# Fitting a nanobody to quinol monooxygenase YgiN

A phenylalanine on a helix marks this site on quinol monooxygenase YgiN from Acidobacteriaceae, a surface that mixes nonpolar side chains, charged ones and a stretch of strand. Every structure and outcome here expresses a computed view of the interface, not a laboratory measurement.

Target sequence: MAEVRVIARAVAREDKADELKALLSGLVVPTRAEAGCVYDDLFESNLPGIFVFNELWQSQAHLDAHAASSHFKQIFGKADQILAEPLEVNLLTAVG

Starting nanobody: EVQLVESGGGLVQAGGSLRLSCVASGIIPDIPFMAWYRQPPGNERDWVATIIGDPPRSADSVKGRFTVSRDNAKNTLYLQMNSLEPEDTATYYCWDIIRQIWGQGTLVTVSS

Backbone model:
Amino acid sequence: MAEVRVIARAVAREDKADELKALLSGLVVPTRAEAGCVYDDLFESNLPGIFVFNELWQSQAHLDAHAASSHFKQIFGKADQILAEPLEVNLLTAVG
Amino acid sequence: EVQLVESGGGLVQAGGSLRLSCVASGIIPDIPFMAWYRQPPGNERDWVATIIGDPPRSADSVKGRFTVSRDNAKNTLYLQMNSLEPEDTATYYCWDIIRQIWGQGTLVTVSS
């Protein structure tokens, strides 16, 4: 089974960066505890209000289960309301 | 593997209504993170609406006229389009945000 590498980028609406940071931070521990999560790290960009998840999953099935999890749906259901643009998700394959 | 199929497009007069459907197939326990986009003829795809949480969000250009909803039992995402204008003419696509899968699209033509 091929590992799945994910970069997810979330951009907060004006004056919502701290709220978004708090919401997204709540995902880190529960996500790392999920089956098939190799790593899940949350970063704050030097650009205001921009946050990036860097994730690696053992398989597509594990990522699919993550997307259906209650903690993911709960947190991103709230986070979506304060995003400046739709959540950007990129599924990546290593080239180097 | 997941596939998305849109339907419900067609020709409608300005002021009319259409309801689009997007049926997801494959192993999908939910449809948690979905969006509608549209591509007017000769233009790029534009965001229309997103349903992740409650309430859904929509673009200002369609706010109050378009409503997105879902039926998880049928793995179906809906776009109810009311008060259609010729500027709404486009191919409409559903988008699975997490799996990054596009549907094939359904054409909506709004005549004046």
């Amino acid at each position: 089974m091929a590992e799945v590498r994910v970069i997810a980028r979330a951009v907060a609406r004006e004056d919502k960066a701290d709220e978004l940071k708090a919401l997204l931070s709540g995902l880190v521990v529960p996500t790392r505890a999920e089956a098939g999560c190799v790593y899940d790290d949350l970063f704050e960009s030097n650009l205001p209000g921009i946050f990036v998840f860097n994730e690696l999953w053992q398989s597509q099935a594990h990522l699919d289960a993550h997307a259906a999890s209650s903690h993911f749906k709960q947190i991103f259901g709230k986070a979506d309301q304060i995003l400046a643009e739709p959540l950007e998700v990129n599924l990546l394959t290593a080239v180097g | 593997e997941v596939q998305l199929v849109e339907s419900g497009g067609g020709l409608v007069q300005a002021g009319g209504s259409l309801r689009l459907s997007c049926v997801a197939s494959g192993i999908i326990p939910d449809i948690p993170f979905m969006a509608w986009y549209r591509q007017p003829p000769g233009n790029e795809r534009d965001w229309v609406a997103t349903i992740i949480g409650d309430p859904p969000r929509s673009a200002d250009s369609v706010k109050g006229r378009f409503t997105v909803s879902r039926d998880n039992a049928k793995n179906t995402l809906y776009l109810q389009m009311n008060s259609l204008e010729p500027e709404d003419t486009a191919t409409y696509y559903c988008w699975d945000i997490i799996r990054q899968i596009w549907g094939q699209g359904t054409l909506v033509t709004v005549s004046s």

Numbering is sequential along each chain and follows no antibody scheme. That phenylalanine is target Phe72, and binder Phe33 and Ile98 initially rest against it. Each variant is compared with the working design, the best so far.

## CDR2 and the helix around target Asp80

Do I52P and D54E undermine the starting design's predicted binding? Yes, they undermine it. Binder Ile52 lies against target Phe76 and Asp80, and binder Asp54 grazes target Gln81, but the variant has no reliable placement. Proline may distort the loop, though neither substitution is tested alone.

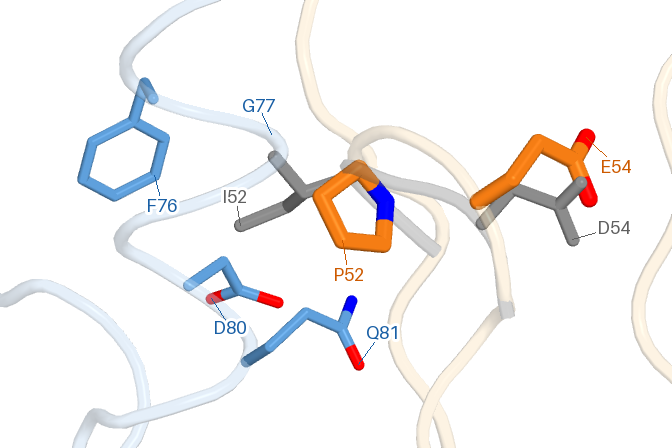
I52P and D54E near target Phe76, Asp80 and Gln81, with old side chains gray, new ones orange and target residues blue. Dashes in these pictures mark polar contacts in a single prediction; some don't hold up in repeat predictions, and the text doesn't count them.

Is the R57S variant predicted to bind more tightly? No, modelled binding is weaker. Binder Arg57 meets target Asp80 through packing, a salt bridge and a hydrogen bond to its backbone. Serine lacks both reach and charge, which probably explains why the pose becomes uncertain.

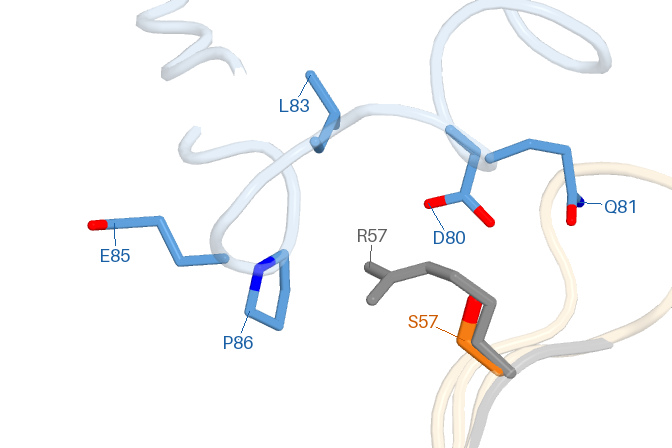
R57S, overlaid on the earlier pose, near target Asp80, Gln81 and Leu83.

Would you expect G53H to loosen the binder's hold? Yes, the predicted hold loosens. Binder Gly53 just brushes target Gly77, Asp80 and Gln81. With histidine no dependable pose emerges, perhaps because the ring crowds the helix.

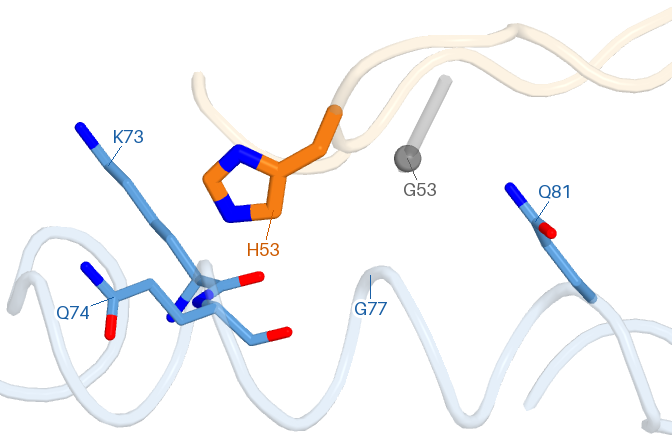
G53H near target Lys73, Gly77 and Gln81.

Does G53K compromise predicted binding? Yes, it does. Glycine's light contact again gives way to an uncertain placement, suggesting that even a flexible side chain can be too big here. The starting sequence remains the working design.

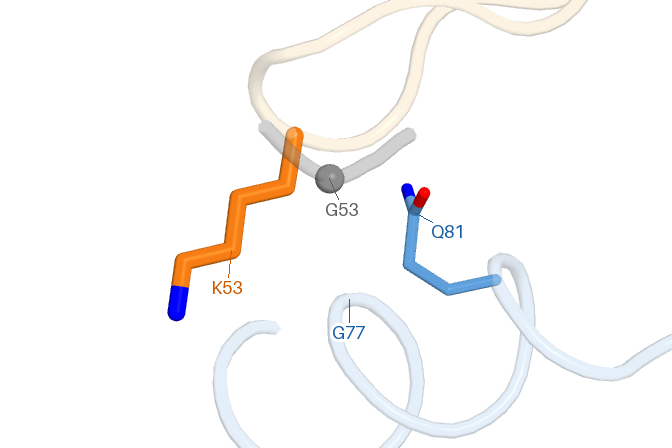
G53K near target Gly77 and Gln81.

## CDR3 between helix and strand

Does I98F undermine the modelled interface? No, it builds on it, and Phe98 is carried forward. Isoleucine contacts target Ala67 and Phe72; phenylalanine keeps both and also reaches Leu63 and Val89. The ring appears to fill this nonpolar patch more completely.

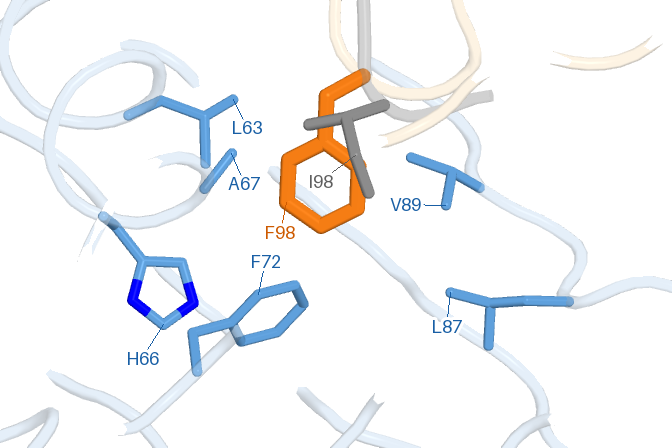
I98F among target Leu63, Ala67, Phe72 and Val89.

Is the Q100Y variant computed to bind more tightly? No, predicted binding is much weaker. Binder Gln100 hydrogen-bonds to the backbone of target Val89 and Leu91 and leans on Leu91. Tyrosine yields no trustworthy pose, plausibly because it cannot reproduce the amide's bonding geometry.

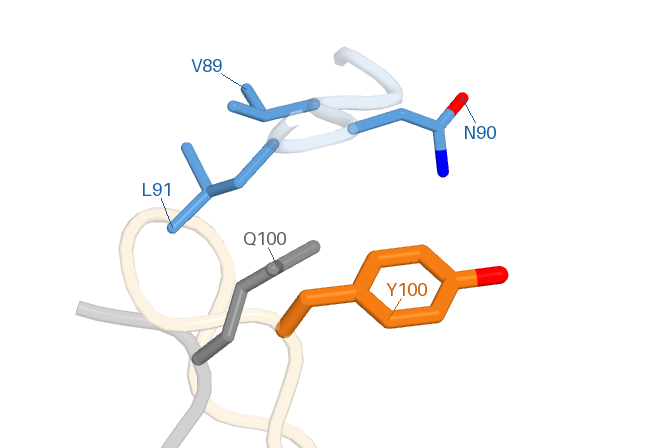
Q100Y beside target Val89, Asn90 and Leu91.

Would you expect F33T with Q100W to loosen the hold? Yes, the computed hold loosens greatly. The pair removes the binder's CDR1 ring from target Phe72, Phe76 and Leu87, along with the glutamine that bonds to the strand. The variant cannot be placed confidently, and either loss could be responsible.

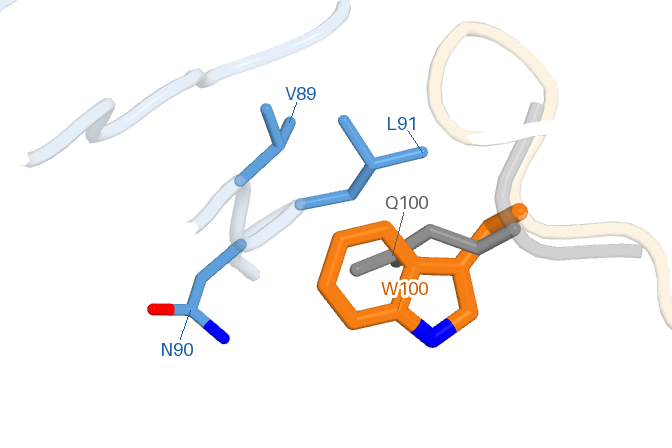
Q100W, overlaid on the earlier pose, beside target Val89, Asn90 and Leu91.

Does R99H compromise modelled binding? Yes, it does. Binder Arg99 forms a salt bridge with target Asp64, whereas histidine hydrogen-bonds to it and touches target Gln60. Binder Pro55 also stops packing against target Gln81. A mostly neutral ring seems a poor exchange for a charge pair.

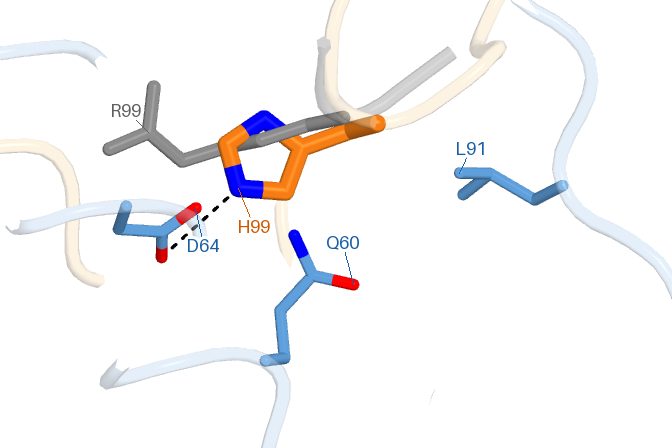
R99H near target Gln60, Asp64 and Leu91.

## Around target Lys73 and Val89

Do G53S and I97T undermine the predicted interface? No, they improve it, and both join the working design. Binder Ser53 grazes target Lys73 as well as Gly77, while binder Thr97 keeps isoleucine's contact with target Val89. Binder Ile52 gains contact with target Lys73, binder Asp30 loses its salt bridge to that lysine, and binder Pro55 loses its packing against target Gln81. Neither substitution can be credited alone.

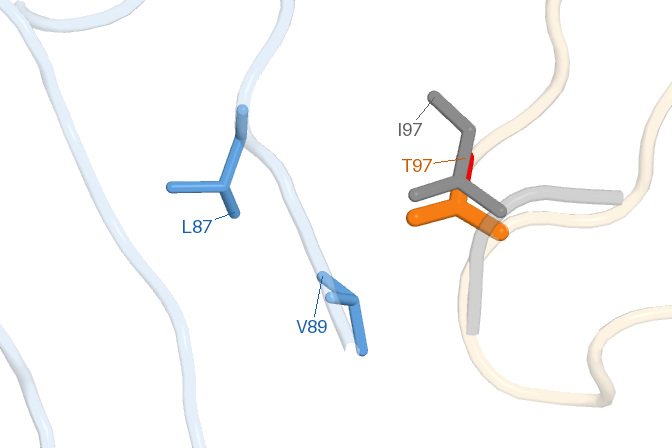
I97T near target Leu87 and Val89.

Is the S53L variant predicted to bind more tightly? No, computed binding is far weaker. Leucine presses against target Lys73, which serine only brushes, and binder Asp30 and Pro32 engage that lysine too. These added contacts do not explain the drop, though histidine and lysine also fare poorly here.

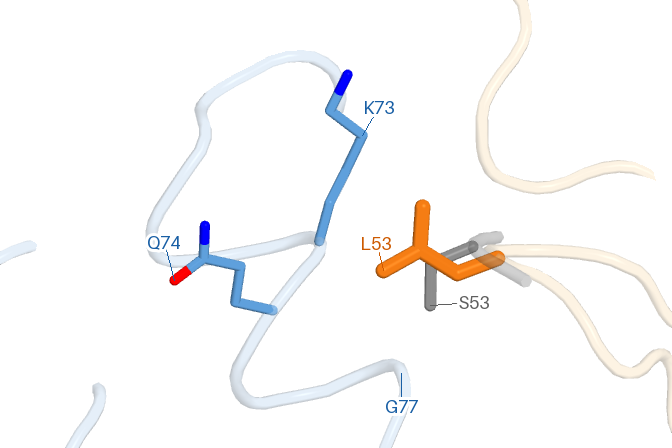
S53L near target Lys73, Gln74 and Gly77.

Would you expect Q100I to loosen the hold? Yes, the predicted hold loosens sharply. Binder Gln100 bonds to the backbone of target Val89 and rests on Leu91. Isoleucine's side chain cannot hydrogen-bond and the pose becomes unreliable, suggesting that nonpolar bulk is not enough.

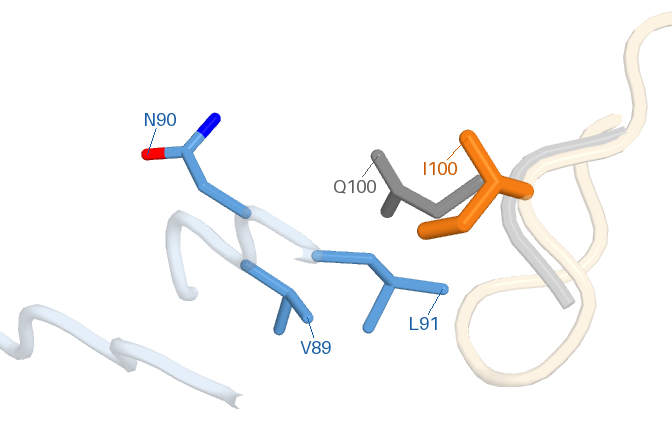
Q100I, overlaid on the earlier pose, beside target Val89, Asn90 and Leu91.

Does T97V compromise predicted binding? It doesn't; it strengthens it, and Val97 is kept. Both side chains contact target Val89. Valine replaces threonine's hydroxyl with a methyl group at nearly the same size, which probably suits that nonpolar neighbor better.

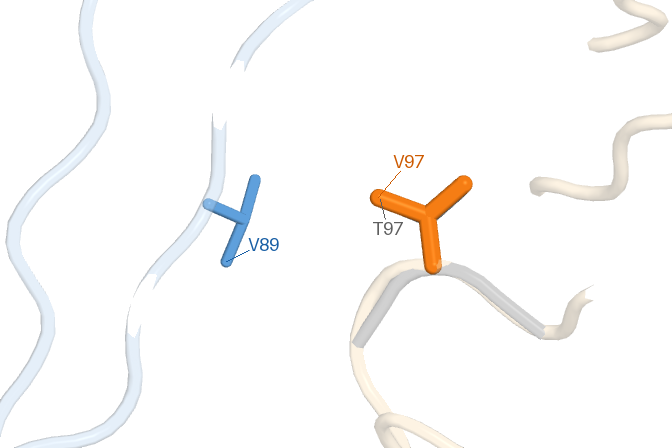
T97V beside target Val89.

## The nonpolar patch around target Phe72

Does F33L undermine the modelled interface? Yes, severely. Binder Phe33 sits against target Phe72, Phe76 and Leu87, which leucine hardly reaches, so the ring's breadth seems important. Binder Arg57 also loses its packing with target Asp80, although binder Asp30 regains its salt bridge to target Lys73.

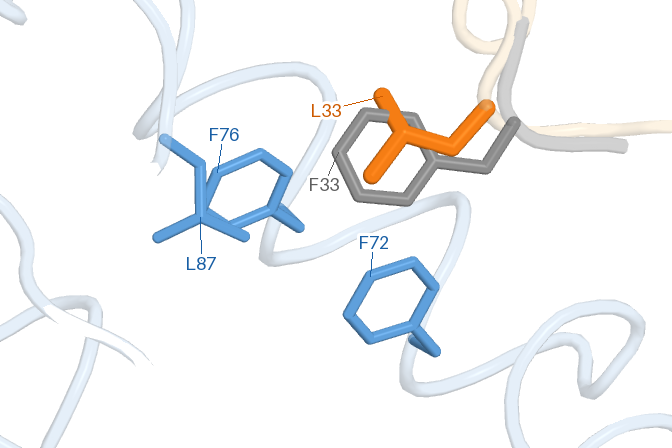
F33L among target Phe72, Phe76 and Leu87.

Is the F98W variant expected to bind more tightly? No, predicted binding is much weaker. Tryptophan retains target Leu63, Ala67, Phe72 and Val89 but loses His66 and a backbone hydrogen bond to Gln60. Binder Arg99 stops packing against target Asp64, while binder Ser53 gains packing and a hydrogen bond with target Lys73. The larger ring may displace CDR3.

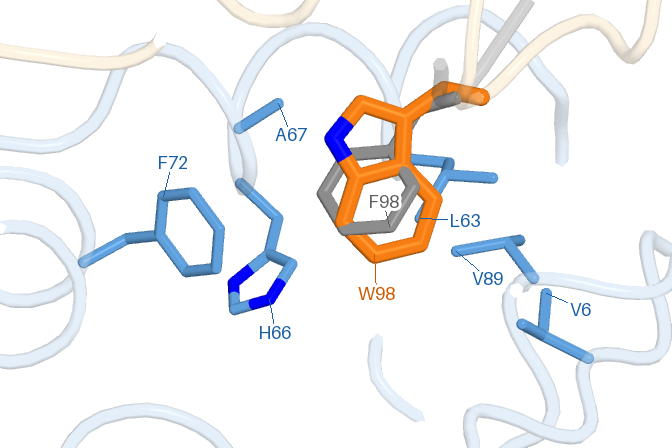
F98W among target Leu63, His66, Ala67, Phe72 and Val89.

Would you expect V97N with Q100Y to loosen the hold? Yes, the modelled hold is far looser. Binder Val97 and Gln100 both engage target Val89, and without them no convincing pose appears. Q100Y is damaging alone in an earlier design, so asparagine's share is unknown.

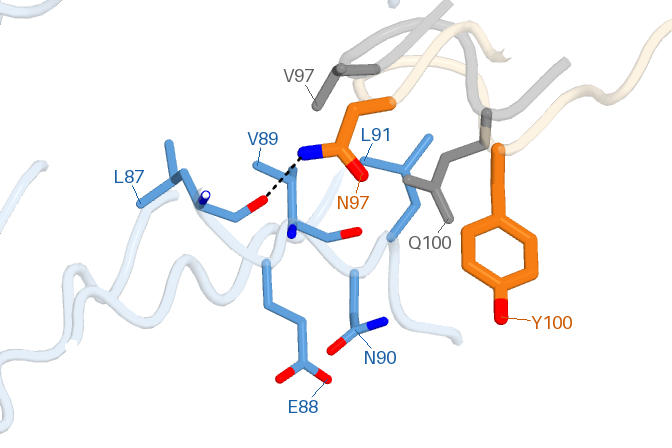
V97N and Q100Y along target Leu87, Val89 and Leu91.

Does P32F compromise predicted binding? Yes, badly. Binder Pro32 lies on target Ala67 and Ala68, while phenylalanine meets Phe72 and Lys73 instead. Binder Phe33 loses target Phe72 and binder Ile52 loses target Gly77, though binder Asp30's salt bridge returns. The new ring may compete with its neighbor.

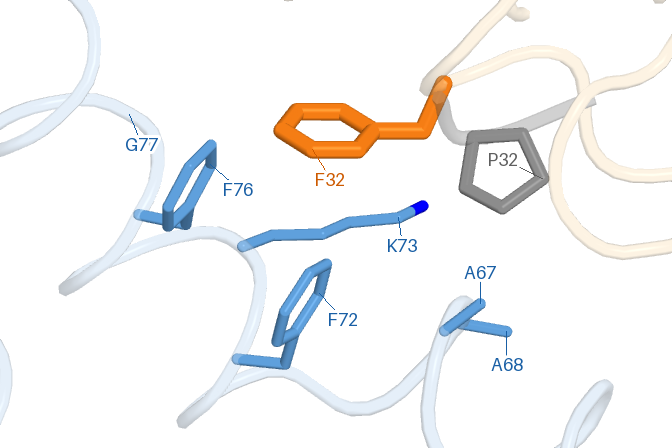
P32F near target Ala67, Ala68, Phe72 and Lys73.

Do D54E and F98L undermine the computed interface? Yes, greatly. Neither acid at binder position 54 makes steady contact, and binder Leu98 keeps only target Ala67 and Val89. Binder Ile52 and Arg99 lose packing with target Gly77 and Asp64, respectively, while binder Asp30 recovers its salt bridge. The missing ring is the likelier cause, though it is not isolated.

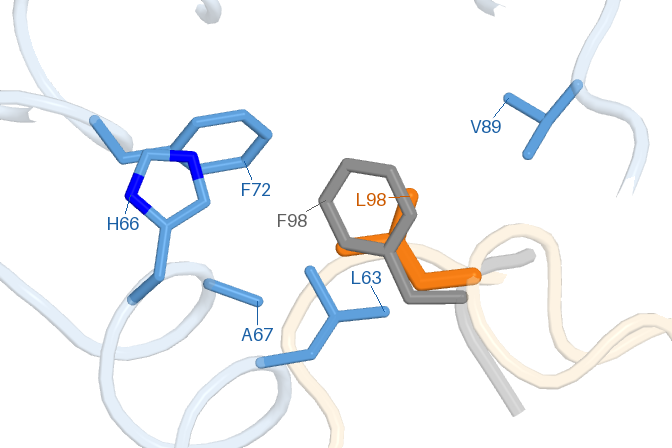
F98L among target Leu63, His66, Ala67, Phe72 and Val89.

## The whole interface

The best design carries G53S, I97V and I98F. Its predicted interface is confident and far better than the starting one.

Final sequence: EVQLVESGGGLVQAGGSLRLSCVASGIIPDIPFMAWYRQPPGNERDWVATIISDPPRSADSVKGRFTVSRDNAKNTLYLQMNSLEPEDTATYYCWDVFRQIWGQGTLVTVSS

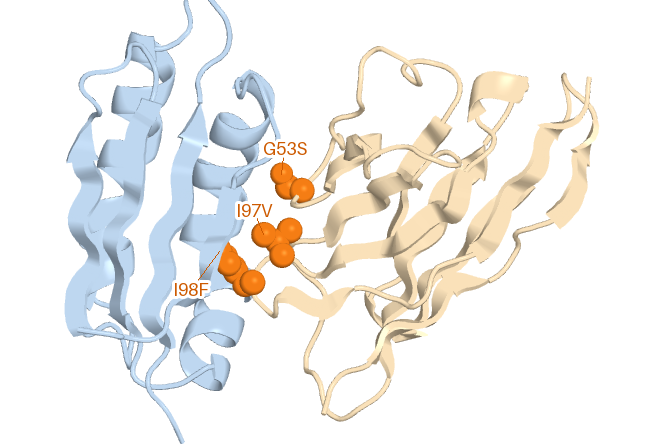
The final complex, with the target pale blue, the binder pale orange and side chains that differ from the start as orange spheres.

The predictions favor phenylalanines at binder positions 33 and 98, both against target Phe72, with compact Pro32 alongside. At the target's strand they favor binder Val97 for nonpolar packing and Gln100 for hydrogen bonding to the backbone. Binder Arg57 and Arg99 supply long, positive partners for target Asp80 and Asp64, and binder position 53 does best when small.

They argue against bulky side chains at binder positions 32 and 53, resizing either phenylalanine, and aromatic or branched nonpolar replacements for Gln100. Nor do they reward extra contacts for their own sake: the salt bridge from binder Asp30 to target Lys73 appears in several much poorer variants and is absent from the best design.